User: The target is a bacterial AlpA family phage regulatory protein.

Target sequence: MHNSLPPAGFLRLPQIVGDPKRGIPAIIPVSKSTWFEGIKSGRYPAGVKLSERCTAWRVSDILALIEQTKGKEVVA

Starting minibinder: SEAARLASIAELLTPVLRRLGKGEGDDEASAAEARRLLSKRFPEFADWTSMEFLEFMFVNFFPEIDYFKNQ

Expert: Every structure and every effect on binding discussed here is computed rather than measured.

User: Characterise the effect of the binder substitutions Trp48Gly+Glu52Gln on binding.

Expert: Unfavourable: predicted binding suffers badly. In the starting design, loop residue Trp48 rests against target Glu52 and Arg53, while the binder's own Glu52, in helix 3, forms a salt bridge with that arginine. The mutant has no reliable pose. Losing the ring, the charge or both could be responsible, and the starting design remains the current lead.

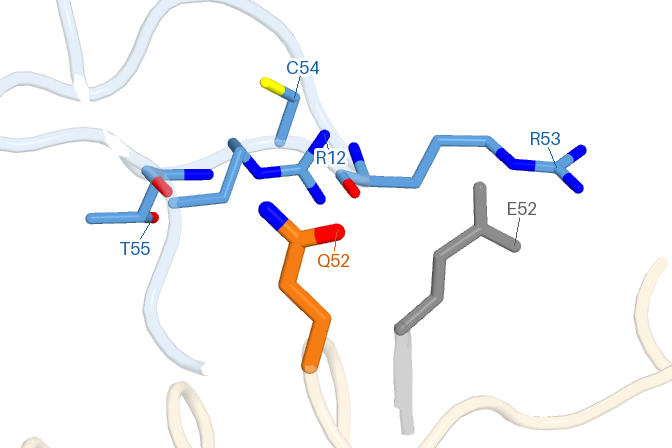
Glu52Gln overlaid on the earlier pose, with the old side chain gray, the new one orange and target Arg12, Arg53, Cys54 and Thr55 blue. The close-ups each come from a single predicted structure, whose polar contacts are dashed; the discussion ignores those that don't recur across predictions.

User: Pick the right word for the binding of Glu55Phe+Phe62Met: stronger or weaker?

Expert: Weaker, by a wide predicted margin. In helix 3, binder Glu55 pairs with target Arg12, and binder Phe62 lies against target Phe36 and Glu37. The mutant gives up both the acid and that ring and cannot be placed with confidence, so their separate costs are unclear.

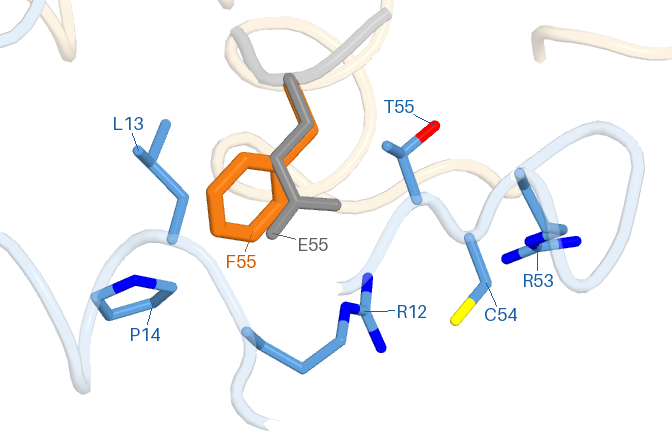
Glu55Phe overlaid on the earlier pose, near target Arg12, Arg53 and Thr55.

User: Does the binder bind better with Phe62Gly?

Expert: No, it is predicted to bind far worse. Glycine leaves no side chain to cover target Phe36 and Glu37, and no convincing complex emerges. Lost packing is a likely cause, although glycine's flexibility may also loosen helix 3.

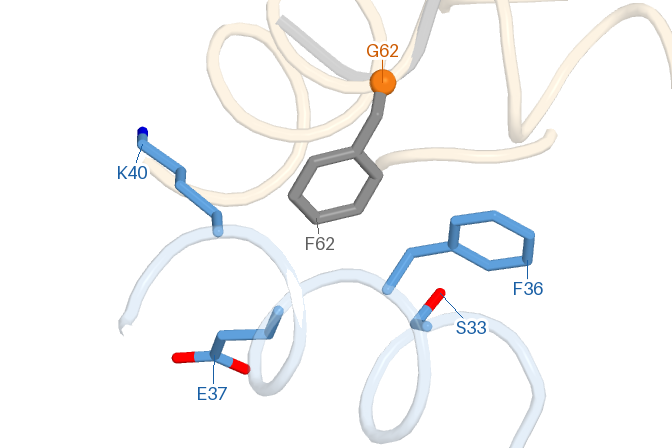
Phe62Gly on the earlier pose, with target Ser33, Phe36, Glu37 and Lys40.

User: Is Glu2Leu an upgrade over the current lead?

Expert: No, it's a steep downgrade in predicted binding. Binder Glu2, in helix 1, sits near target Glu52, so removing one of two like charges might seem helpful. Yet the mutant has no dependable pose, and the contacts don't explain why.

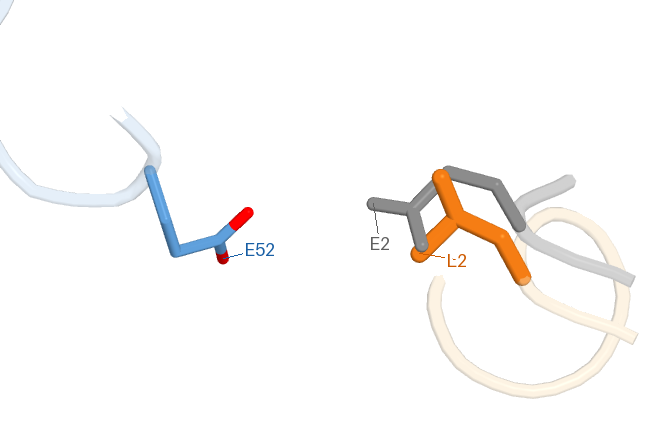
Glu2Leu on the earlier pose, beside target Glu52.

User: Does Leu20Arg help or hurt?

Expert: It hurts modelled binding severely. Binder Leu20, in helix 1, only grazes target Ser33, too little contact to explain why the mutant's placement becomes uncertain. An added positive charge may suit this basic target poorly, or the leucine may support the binder's fold.

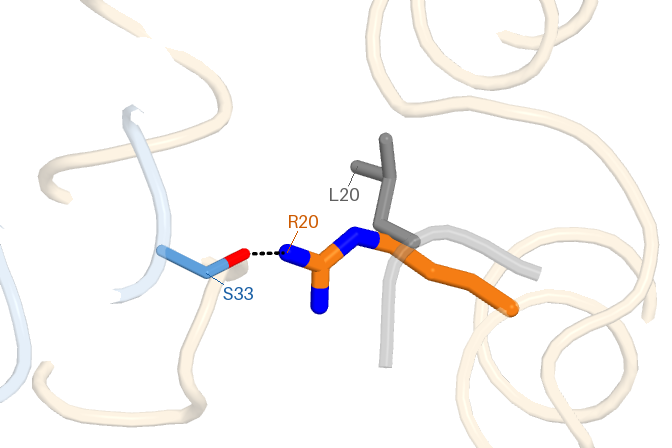
Leu20Arg beside target Ser33.

User: Does Glu52Ile reduce the binder's affinity?

Expert: Yes, it sharply reduces the expected affinity. Binder Glu52 both lies along target Arg53 and pairs with its charge. Isoleucine cannot form that salt bridge, and no clear binding mode remains. The earlier mutant carrying glutamine here also fares poorly, which fits a need for the acid.

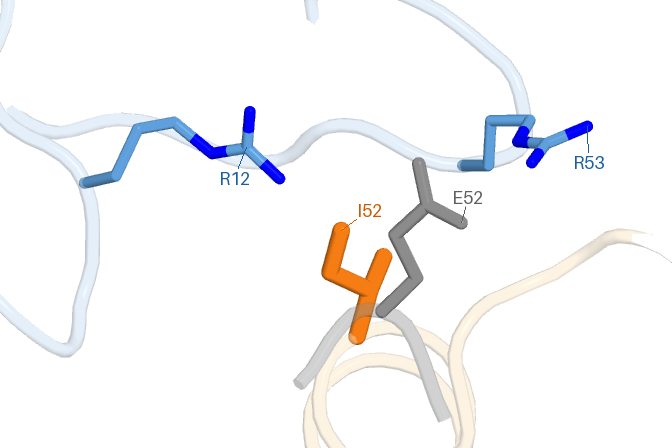
Glu52Ile overlaid on the earlier pose, with target Arg12 and Arg53.

User: How would you characterise the effect of Thr49Gln?

Expert: Very unfavourable: computed binding falls a long way. Binder Thr49 just brushes target Arg53, yet the mutant lacks a trustworthy pose. That contact explains little, though threonine might help shape the loop that presents binder Asp47 and Trp48 to the same arginine.

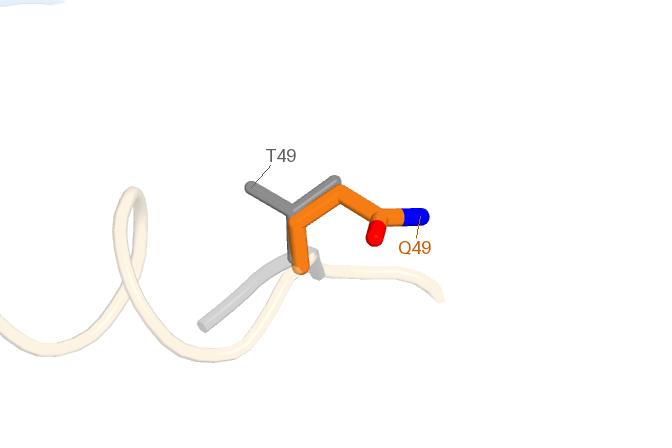
Thr49Gln on the earlier pose, with no target residue close enough to draw.

User: Is binding stronger or weaker with Glu55Lys?

Expert: Much weaker, according to the prediction. Lysine would put a positive charge where binder Glu55 forms its salt bridge with target Arg12. Turning attraction into repulsion plausibly explains why the mutant finds no settled position.

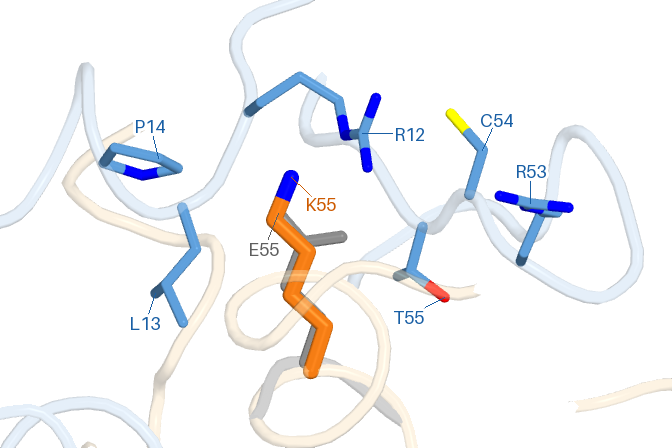
Glu55Lys on the earlier pose, near target Arg12, Arg53 and Thr55.

User: Does Asp27Ala+Lys69Ile make the binder bind better?

Expert: No, modelled binding is far worse. Two salt bridges go at once: Asp27 in binder helix 2 with target Lys32, and Lys69 in binder helix 3 with target Glu37. Neither nonpolar replacement can pair with a charge. The resulting complex is uncertain, and neither substitution can be singled out.

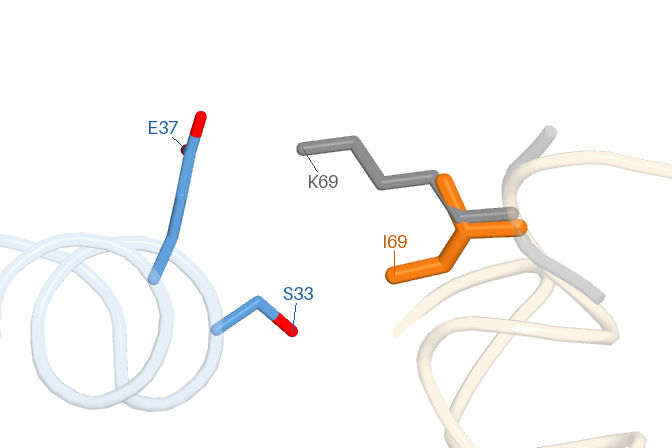
Lys69Ile with target Ser33 and Glu37.

User: Would Glu2Phe+Phe58Ser be an upgrade?

Expert: No, it's a large predicted downgrade. Binder Phe58, in helix 3, nestles against target Lys32 and Phe36, and serine is probably too small to fill that space. However, the mutant has no reliable pose to inspect, and replacing binder Glu2 near target Glu52 may also contribute, as Glu2Leu suggests.

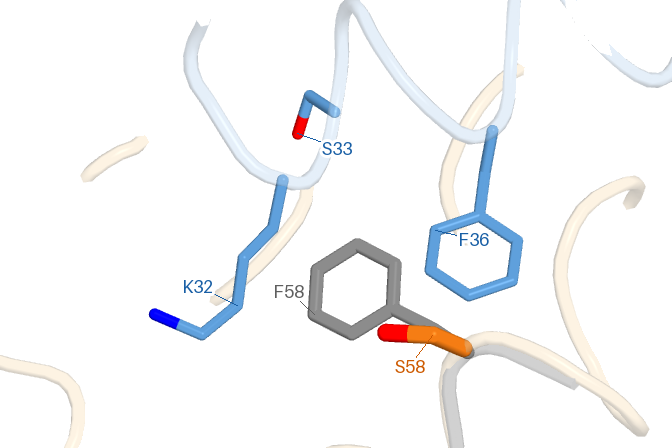
Phe58Ser overlaid on the earlier pose, with target Lys32, Ser33 and Phe36.

User: Does Phe58Tyr help or hurt?

Expert: It helps predicted binding greatly, and this mutant becomes the current lead. Tyrosine keeps the ring against target Lys32 and Phe36, while adding packing and a hydrogen bond with target Ser33. Elsewhere, binder Phe56 now meets target Glu52, and binder Asn60 hydrogen-bonds to target Lys49. The benefit may therefore come from better seating of the whole helix as well as the new local bond.

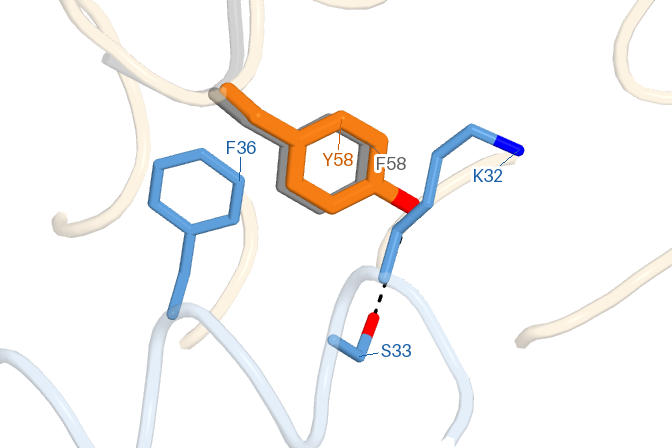
Phe58Tyr with target Lys32, Ser33 and Phe36.

User: On that lead, does Glu28Lys+Val59Ile reduce affinity?

Expert: Yes, computed affinity drops steeply. Binder Glu28, in helix 2, touches target Lys21 and pairs with target Arg22, while binder Val59 fits against target Phe36 and Thr55. Lysine could repel the basic pair, and isoleucine could crowd a snug site. With both changed and no credible pose, either may be responsible.

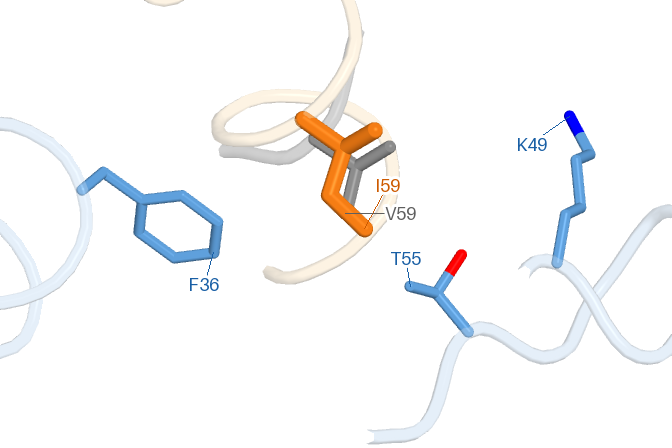
Val59Ile with target Phe36, Lys49 and Thr55.

User: Characterise what Glu28Asp does to binding.

Expert: Favourable: predicted binding improves, and Asp28 joins Tyr58 in the current lead. Glutamate leans on target Lys21 but forms a salt bridge only with Arg22, whereas aspartate forms one with each. The shorter side chain seems to hold the same charge in a better place for this target loop.

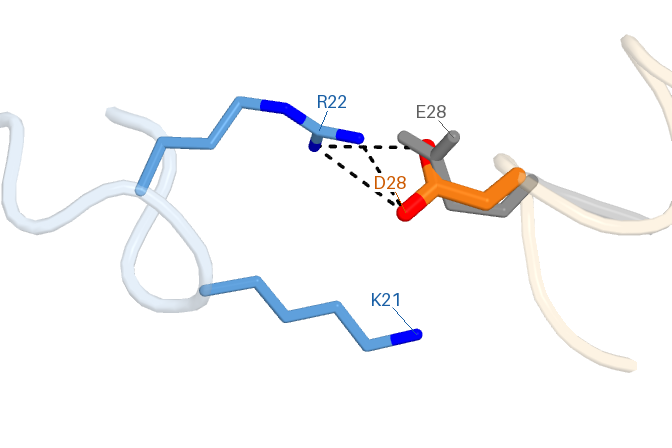
Glu28Asp with target Lys21 and Arg22.

User: Which word fits binding with Glu55Leu: stronger or weaker?

Expert: Weaker, and the predicted loss is large. In the current lead, binder Glu55 pairs with target Arg12, sits against target Cys54 and Thr55, and hydrogen-bonds to that threonine's backbone. Leucine's side chain can make neither polar interaction, and the pose becomes unreliable. Together with the phenylalanine and lysine mutants, this suggests that the site needs the carboxylate.

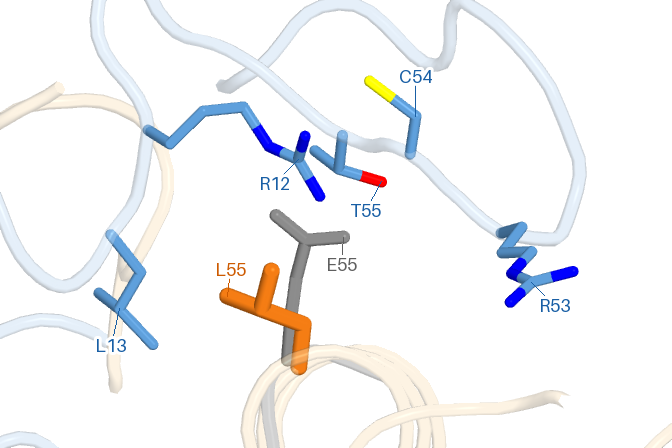
Glu55Leu on the earlier pose, near target Arg12, Cys54 and Thr55.

User: Does the binder bind better with Tyr58Gln+Phe62Lys?

Expert: No, it is expected to bind much worse. In the current lead, binder Tyr58 contacts target Lys32 and Phe36, and binder Phe62 covers target Ser33, Phe36 and Glu37. The mutant cannot be positioned confidently. Two flexible polar side chains probably replace the rings around target Phe36 poorly, though their individual effects are unresolved.

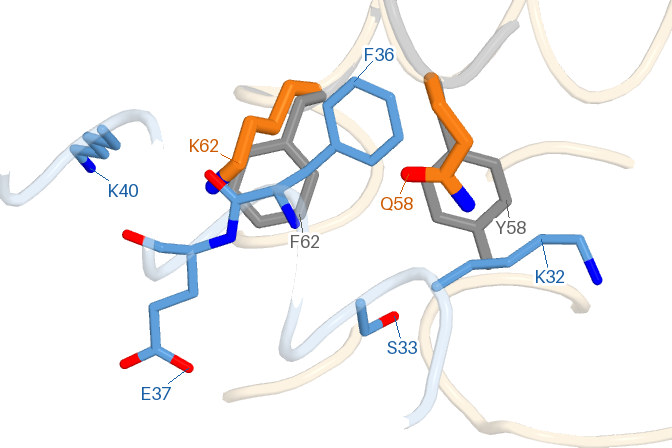
Tyr58Gln+Phe62Lys on the earlier pose, with target Lys32, Ser33, Phe36, Glu37 and Lys40.

User: Is Phe53Leu+Pro63Asp an upgrade over the current lead?

Expert: Yes, it's a predicted upgrade, and both substitutions carry forward. Binder position 53 makes no lasting target contact with either side chain. Binder Pro63 makes none either, but Asp63 forms a salt bridge with target Lys40, which binder Phe62 now also touches. That bridge is an appealing explanation, but removing a proline may steady helix 3, and an indirect contribution from Leu53 cannot be excluded.

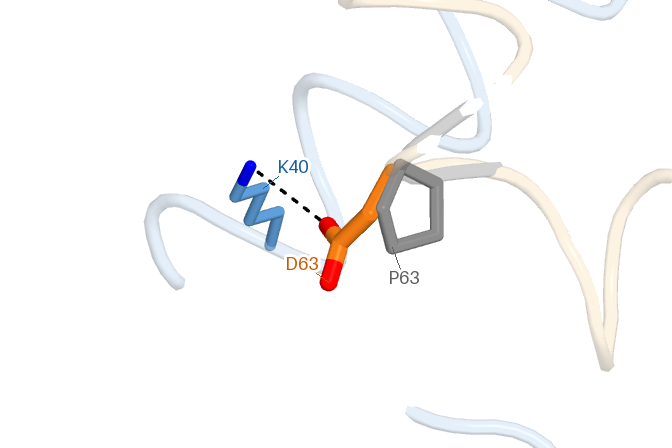
Pro63Asp beside target Lys40.

User: Does Glu2Arg help or hurt?

Expert: Neither: modelled binding is about equal, so the current lead keeps Glu2. Arginine removes the like-charge pairing with target Glu52 but finds no stable partner of its own. Elsewhere, binder Lys69 regains a salt bridge with target Glu37, without an evident net benefit.

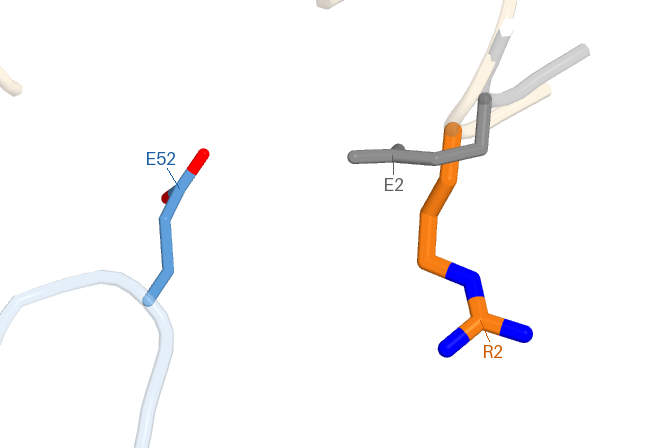
Glu2Arg beside target Glu52.

User: Which design is best overall?

Expert: The one carrying Glu28Asp+Phe53Leu+Phe58Tyr+Pro63Asp. It is predicted to bind far better than the starting design, with a confidently modelled interface.

Its sequence: SEAARLASIAELLTPVLRRLGKGEGDDDASAAEARRLLSKRFPEFADWTSMELLEFMYVNFFDEIDYFKNQ

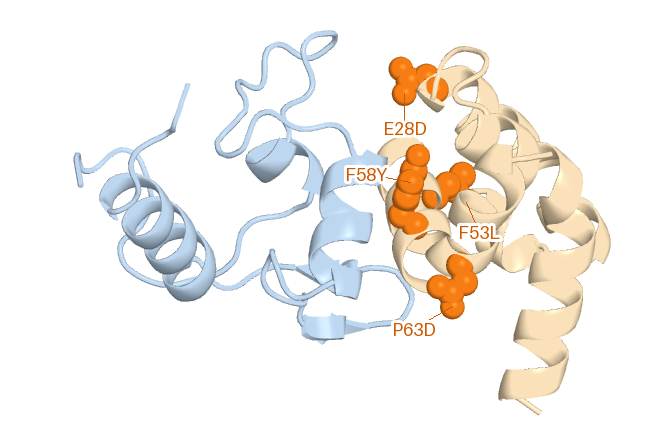
The whole final complex, with the target pale blue, the binder pale orange and side chains that differ from the start as orange spheres.

User: What does this target want from a binder?

Expert: The predictions favour a hydrophobic patch around target Phe36, supplied by binder Tyr58, Val59 and Phe62. Rings suit positions 58 and 62, and tyrosine at 58 gives the largest gain, although its hydrogen bond to target Ser33 does not persist in the best design.

Around that patch, they favour acids facing the target's basic residues. Binder Glu55 pairs with target Arg12, binder Asp28 with target Lys21 and Arg22, and binder Glu52 with target Arg53, which binder Asp47 and Trp48 also engage. Binder Asp27 meets target Lys32 and binder Asp63 meets target Lys40, though the evidence for those two, as for Trp48 and Val59, comes from paired substitutions.

The predictions argue against removing the rings, putting nonpolar residues at binder positions 52 or 55, or placing positive charges opposite the target's arginines and lysines. They also favour keeping binder Leu20 and Thr49 and avoiding a hydrophobic residue at position 2, even though these positions make little contact with the target.